Fitting a two-helix minibinder to an SCP-2 family protein

The surface this binder covers is built mostly from helices, and it mixes acidic side chains with nonpolar and small polar ones. It belongs to an SCP-2 sterol transfer family protein from Candidatus Lokiarchaeota archaeon.

The target sequence: MVDAELIKQLIELRDKEKREAKDALTLFGIYKELVKDIEEVKEELDDMDEIIIQNNYTDADFKYWVKLGNGKFDVGQGEASDPSVIMNADTETWSGLGSGDIDATSAYMAGDLSIEGNLQDAMAYGEVLDLIRDFIEDLEE

The starting binder, 67 residues long: LRRLRRRWRRDFRYVKFKALEEAREEIKGLPDAQEILREMLEEFDEIEEEVLEVFDRLEEIEEELEQ

Modelled complex:
């Protein structure tokens, strides 16, 4: 059963007119709690080895990492020691990627998003995020 | 069946990304390069949607057989 407070926090982030870099930590912190209730995501996390995604902002002094796999999903501020994927973009691009207004492949082709490292891991990360977002969309019905 | 759908979608998106990356390098400098890349992206997305529809039908059939 998804906590009603988590849903309220998601709505507040979506309705925020001007997102900040630190809102990424709030969002992924919510995701960390939500995945505990999403069976399809738990299955995927159990089936994959741990990967570490490093997300950097090019227009702010802000970095965060996401660790997922081996049955876990975790987020933290700062720089991971051995990420398999490093992603760089500015705040506007990250905000659009998070809201779904910007397609990741399109941003990469335009040069707005850089992706370095293991592309298979990057695709696995994207699939997990899609599963989470699909669950959230179903809740809003 | 759901695991197969997820693995196929992930692999397909990897192929899409690599194909678009190679195409971008081959066609940079052409005046309509960005339009070509956008059209290719749309074609890949259409293929993905068609295959996912097949998985949707297979999952429906599986559910009927389990009843």
């Amino acid at each position: 059963m998804v906590d009603a407070e988590l849903i309220k926090q998601l709505i507040e982030l979506r309705d925020k007119e001007k997102r900040e870099a630190k809102d990424a930590l709030t969002l992924f912190g919510i995701y960390k709690e939500l995945v505990k209730d999403i069976e399809e995501v738990k299955e995927e996390l159990d089936d994959m080895d741990e990967i570490i995604i490093q997300n950097n902002y090019t227009d702010a002094d802000f970095k965060y990492w996401v660790k997922l796999g081996n049955g876990k999903f975790d987020v933290g501020q700062g720089e991971a020691s051995d990420p398999s994927v490093i992603m760089n973009a500015d705040t506007e691009t990250w905000s659009g990627l998070g809201s779904g207004d910007i397609d990741a492949t399109s941003a990469y082709m335009a040069g707005d998003l850089s992706i370095e490292g293991n592309l298979q891991d990057a695709m696995a990360y994207g699939e997990v995020l899609d599963l989470i977002r699909d669950f959230i969309e179903d809740l809003e019905e | 069946l759901r695991r197969l759908r997820r693995r196929w979608r992930r692999d397909f998106r990897y192929v899409k990304f690599k194909a678009l990356e190679e195409a971008r390098e081959e066609i940079k400098g052409l005046p309509d390069a960005q339009e070509i890349l956008r059209e290719m992206l749309e074609e890949f997305d259409e293929i993905e949607e068609e295959v996912l529809e097949v998985f949707d039908r297979l999952e429906e059939i599986e559910e009927e057989l389990e009843q």

Every structure and binding outcome here comes from computer prediction, and none is measured. Each design makes a few swaps in the template, meaning the best binder so far.

Design 1. Q: The starting binder has no reliable placement on the target, so its R10 and F17 have no contacts to describe. How does predicted binding come through R10I/F17M? A: It improves greatly, and this becomes the template. On the binder's first helix, I10 rests against target M123, A124 and E127, while M17 meets target T105, Y108 and L119. Both side chains plausibly suit this largely nonpolar patch, though their contributions can't be separated.

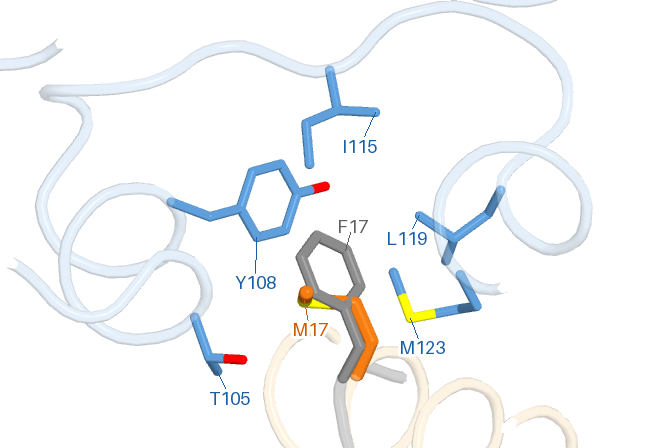
F17M beside target T105, Y108 and L119, with the old side chain gray, the new one orange and target residues blue. These views use one predicted model apiece and draw its polar contacts as dashes; a bond that most other predictions lack is treated as absent in the text.

Design 2. Q: On the first helix, binder R6 forms salt bridges with target E40, E43, E44 and D47 and leans on target E127 and L131. Binder R9 pairs with target E127 and D130. Is the R6G/R9Q variant predicted to bind more tightly than the template? A: No, far less tightly. The binder no longer finds a dependable position. Both swaps remove positive charge facing acidic residues, a likely cause, and glycine may also loosen the helix.

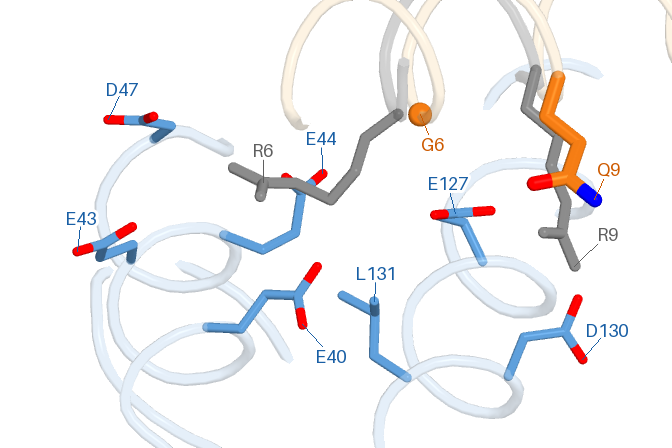
R6G/R9Q with target E40, E43, E44, D47, E127 and D130.

Design 3. Q: Binder R3 lies against target D47 in a salt bridge, and binder M17 touches target T105, Y108 and L119. Does R3K/M17L improve modelled binding, or is it a liability? A: It's a serious liability. K3 keeps the bridge but not the packing, and L17 reaches only target Y108 and L119. Binder R6 also loses its bridges to target E43 and D47, and binder R7 its bridge to target E44. The thinner charge network may explain the drop.

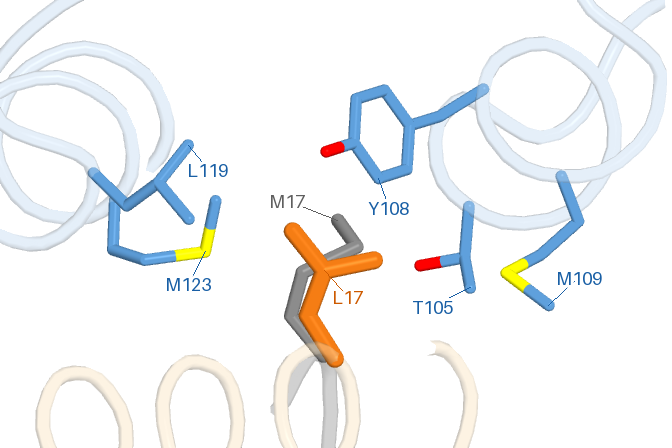
M17L with target T105, Y108, L119 and M123.

Design 4. Q: Binder D11, on the first helix, only grazes target Q120, while binder M17 still sits on target T105, Y108 and L119. Does D11E/M17V give better predicted affinity than the template has? A: Yes, better affinity, and both swaps carry forward. E11 hydrogen bonds to target Q120, probably because glutamate reaches one carbon farther. V17 trades target T105 for M123. The gain comes despite some lost contacts, including the bridge from binder R6 to target E43.

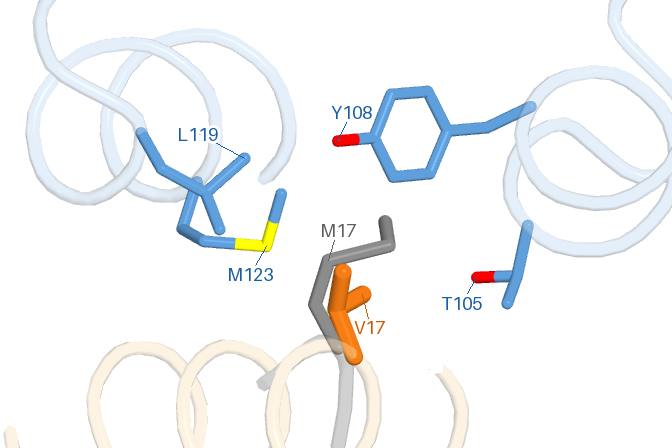
M17V with target T105, Y108, L119 and M123.

Design 5. Q: Binder V17 contacts target Y108, L119 and M123, and L41, on the binder's second helix, contacts target T105. Is predicted binding preserved, improved or reduced following V17M/L41I? A: Preserved, so the template stays. M17 regains target T105 at the expense of M123, and I41 touches both target T105 and S106. New contacts also appear elsewhere, so the contacts alone don't explain the tie.

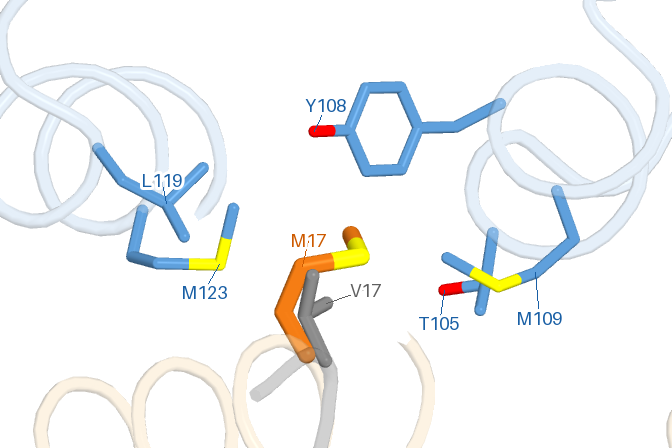
V17M with target T105, Y108, L119 and M123.

Design 6. Q: Binder A23 on the first helix and R38 on the second make no lasting target contact, while binder L41 touches target T105. What's the computed binding verdict on A23V/R38F/L41I? A: Favorable: stronger predicted binding, and a new template. F38 settles on target S106, I41 spans target T105 and S106, and V23 has no steady partner. Binder R24 gains a hydrogen bond to the backbone of target Y108, and binder Q34 meets target A110. Broader packing by the second helix is a plausible reason, though no single swap can claim it.

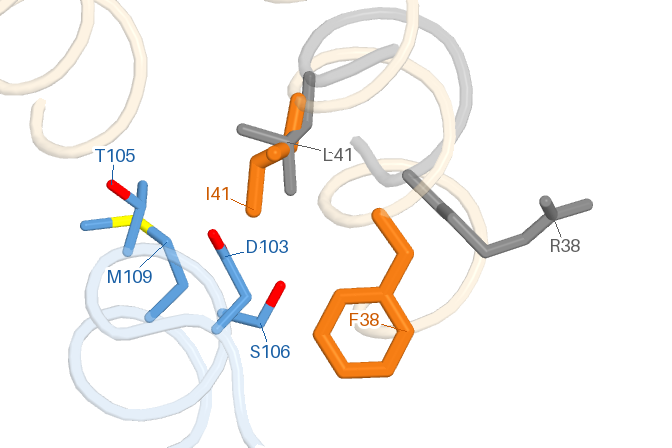
R38F/L41I with target D103, T105, S106 and M109.

Design 7. Q: Binder R7 bridges to target E44 and D47, and binder F38 covers target S106. Does predicted binding survive R7Y/F38D intact? A: No, it weakens. Y7 holds no stable contact, and binder R6 lets go of target E40 and L131. D38 does hydrogen bond to target S106, but the new polar contacts apparently fail to repay the lost salt bridges and packing.

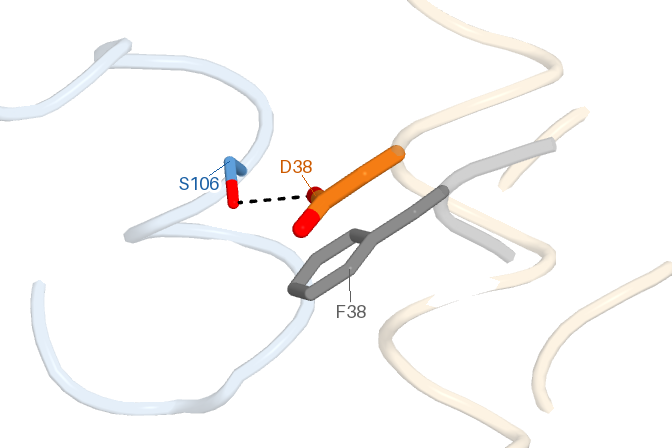
F38D beside target S106.

Design 8. Q: Binder V17 rests on target Y108, L119 and M123, while binder E46, on the second helix, has no regular target partner. Is the V17M/E46K variant expected to bind more tightly than the template? A: No, about as tightly, and neither swap is kept. M17 again takes target T105 in place of M123, and K46 stays unengaged. Together with design 5, this suggests that methionine and valine serve similarly here, and hints that D11E drives the gain in design 4.

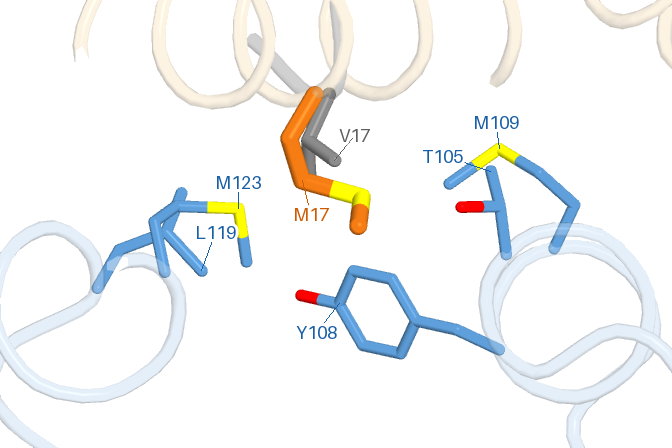
V17M among target T105, Y108, M109, L119 and M123.

Design 9. Q: Binder E63 and E66 lie at the far end of the second helix, with no sustained target contact. Does E63D/E66N improve predicted binding, or is it a liability? A: Neither; it's neutral, and the template stands. D63 and N66 don't engage the target either, which probably explains why so little changes.

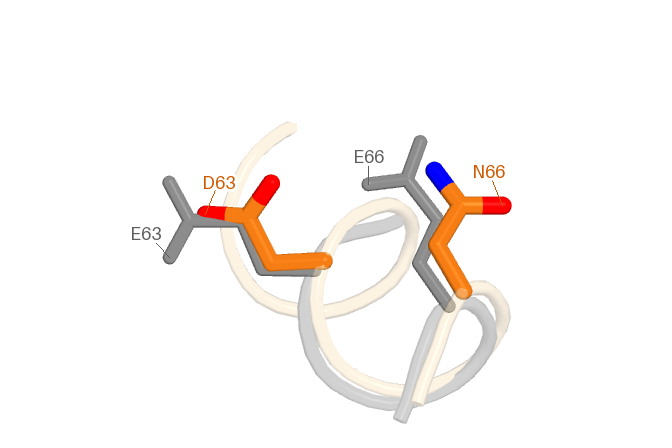
E63D/E66N, with no target residue near enough to draw.

Design 10. Q: Binder E11 hydrogen bonds to target Q120, and binder Y14, a helical turn along, lies on target L119 and Q120. Does E11D/Y14N give better modelled affinity than the template has? A: No, much poorer affinity. D11 loses the hydrogen bond, and N14 merely brushes target L119, Q120 and M123. Binder R6 and R7 shed contacts too. The shorter side chains seem unable to reach the target properly.

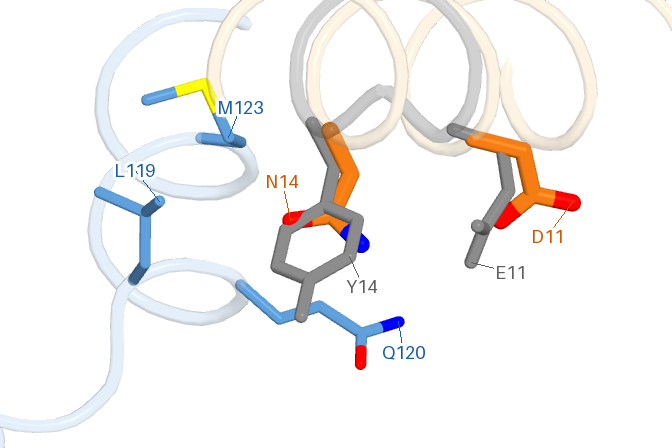
E11D/Y14N with target L119, Q120 and M123.

Design 11. Q: Binder R3 pairs with target D47, binder R6 with target E40, E44 and D47, and binder Y14 covers target L119 and Q120. Is computed binding preserved, improved or reduced following R3Q/R6N/Y14P? A: Sharply reduced. No trustworthy bound arrangement emerges. Neutral amides cannot form salt bridges, and proline tends to break a helix, so either effect could be responsible.

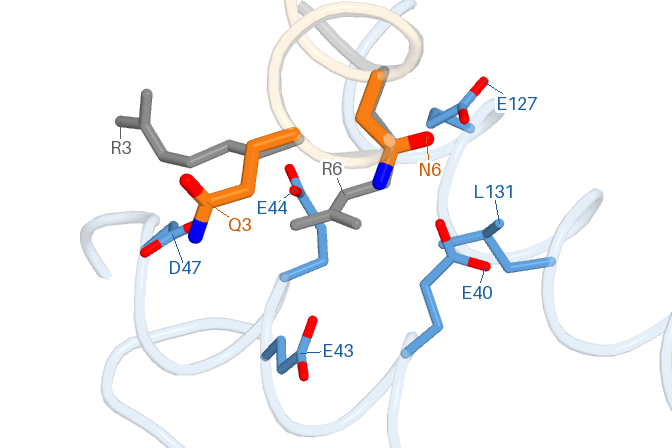
R3Q/R6N, laid onto the template's pose, with target E40, E43, E44 and D47.

Design 12. Q: Binder R3 bridges to target D47, binder F38 touches target S106, and binder I41 touches target T105 and S106. What's the binding verdict on R3A/F38V/I41T? A: Unfavorable: much weaker predicted binding. A3 hardly reaches target D47, and neither V38 nor T41 keeps a steady contact. Binder R7 also loses its bridge to target D47. Trimming these side chains probably loosens both helices' hold at once.

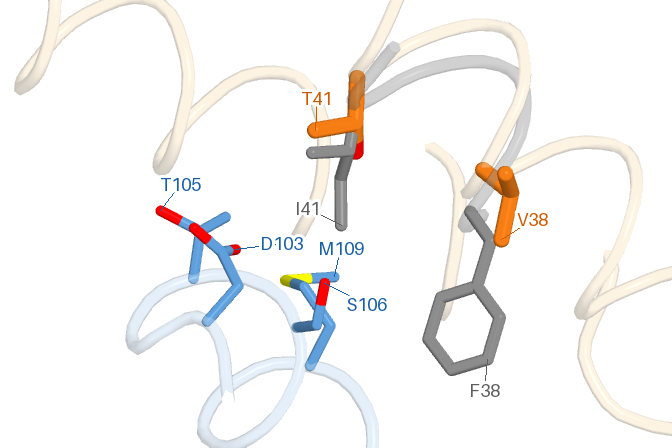
F38V/I41T with target D103, T105, S106 and M109.

Design 13. Q: Binder R3 pairs with target D47. Binder R6, besides its salt bridges, presses against target E40, E44, E127 and L131. Does modelled binding survive R3Y/R6K intact? A: No, it weakens greatly. Y3 finds no lasting partner. K6 still bridges to target E44 and D47, but the packing and the bridge to target E40 vanish, as do the bridges from binder R7. Charge alone may not replace arginine's broad, flat tip, although R3Y could share the blame.

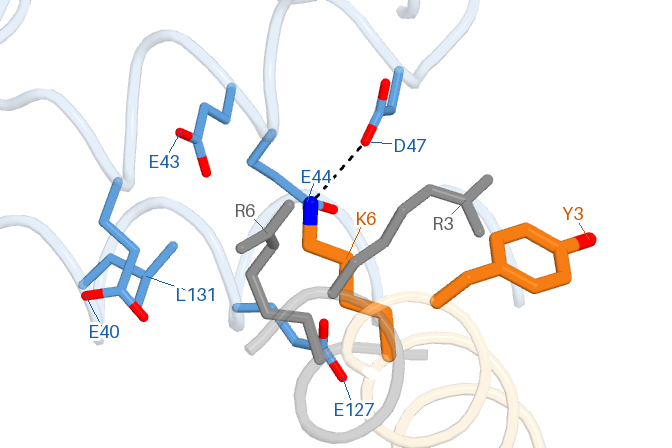
R3Y/R6K with target E40, E44, D47, E127 and L131.

Design 14. Q: Binder R6 sits among target E40, E44 and D47, binder I10 on target M123, A124 and E127, and binder F38 on target S106. Is the R6Q/I10H/F38T variant predicted to bind more tightly than the template? A: No, far less tightly. Q6 only skims target E40 and E44, T38 disengages, and binder R7 and R9 lose salt bridges. H10 adds hydrogen bonds to target Q120 and E127, but these seem too little to offset the losses.

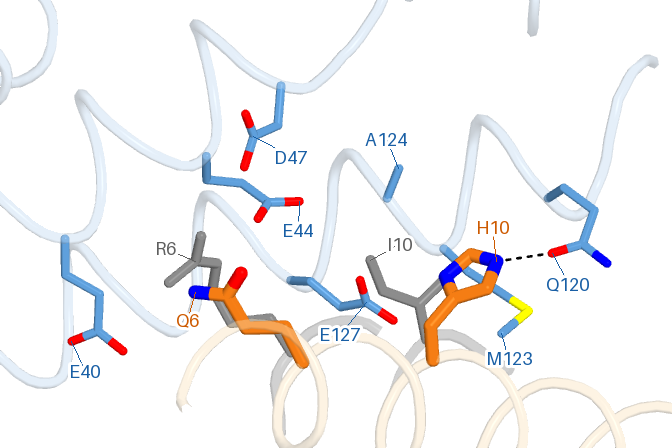
R6Q/I10H with target E40, E44, Q120, M123 and E127.

Design 15. Q: Binder Y14 lies against target L119 and Q120, and binder I41 against target T105 and S106. Does Y14D/I41E improve predicted binding, or is it a liability? A: It's a major liability. The binder's placement becomes uncertain, leaving no contacts to read. Burying carboxylates where uncharged side chains used to pack is probably costly, and target D103 may repel binder E41.

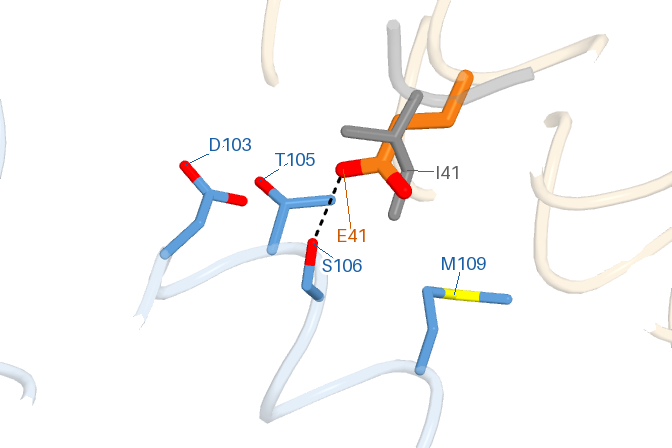
I41E with target D103, T105, S106 and M109.

Design 16. Q: Binder R24, on the first helix, hydrogen bonds to the backbone of target Y108 and M109 and rests on the latter. Binder Q34, on the second, touches target A110. Does R24F/Q34F give better computed affinity than the template has? A: No, poorer affinity. F24 still meets target M109 and F34 meets target A110, but the backbone hydrogen bonds are gone. Their loss may be the cause, along with reduced packing by binder R13, V17 and K18.

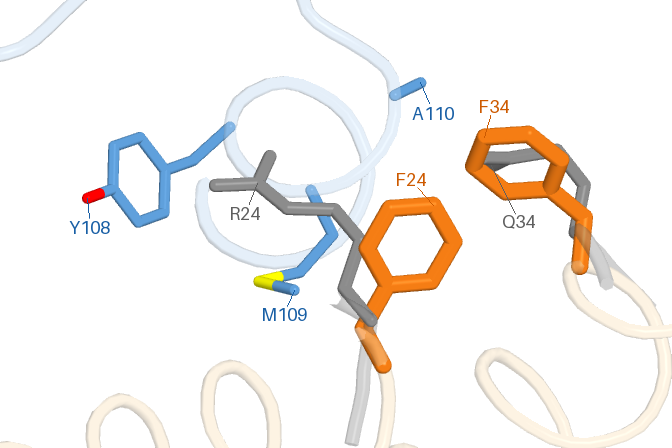
R24F/Q34F with target Y108, M109 and A110.

Design 17. Q: Binder R9 bridges to target E127 and D130, and binder R24 holds the backbone of target Y108 and M109. Is predicted binding preserved, improved or reduced following R9Y/R24M? A: Greatly reduced. Y9 lies on target E127 and hydrogen bonds to target D130, while M24 keeps only the packing against target M109. Binder R6 also loses target E40 and L131. The neutral replacements stay in touch but apparently cannot match arginine's polar interactions.

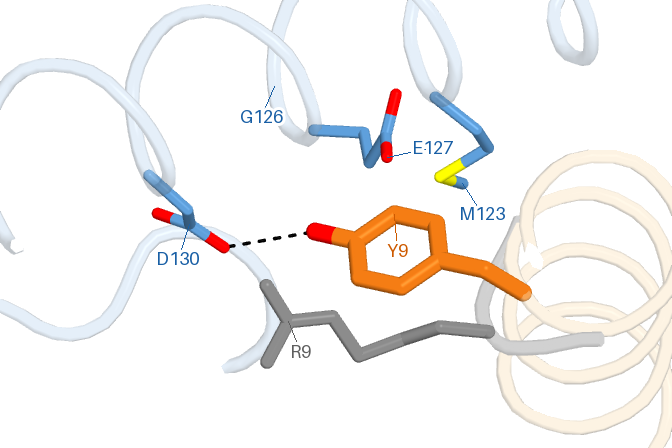
R9Y with target M123, G126, E127 and D130.

The best binder overall is design 6, which differs from the start by R10I/D11E/F17V/A23V/R38F/L41I. It is predicted to bind far better than the start, with a confidently modelled interface.

Its sequence: LRRLRRRWRIEFRYVKVKALEEVREEIKGLPDAQEILFEMIEEFDEIEEEVLEVFDRLEEIEEELEQ

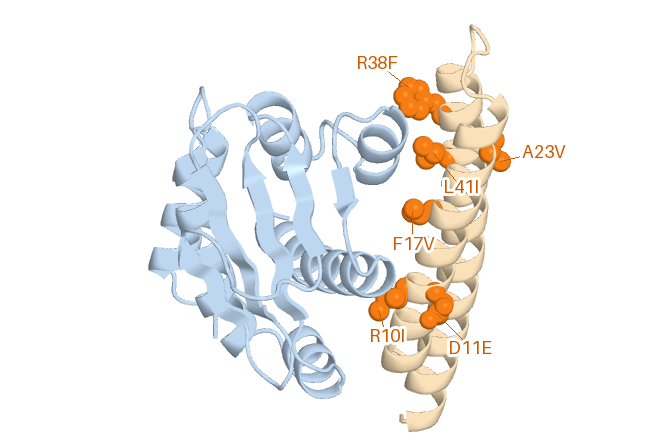
The whole final complex, with the target pale blue, the binder pale orange and side chains that differ from the start as orange spheres.

So what does this target want? No swap is tested alone, so each preference is an inference. The predictions favor arginines at binder positions 3, 6, 7 and 9, facing target E40, E44, D47, E127 and D130. Binder R6 looks central, combining salt bridges with packing, and every design that replaces it fares far worse.

Farther along the binder's first helix, the predictions favor isoleucine at 10, tyrosine at 14 and valine or methionine at 17, covering the patch around target Y108, L119 and M123. Glutamate at binder position 11 reaches target Q120, and arginine at 24 reaches the target's backbone. On the second helix, bulky nonpolar F38 and I41 are favored over the surface at target T105 and S106, while binder positions 46, 63 and 66 appear tolerant of the swaps tried.

The predictions argue against replacing the interface arginines, even with lysine, and against putting small, acidic or helix-breaking residues in place of binder Y14, F38 or I41.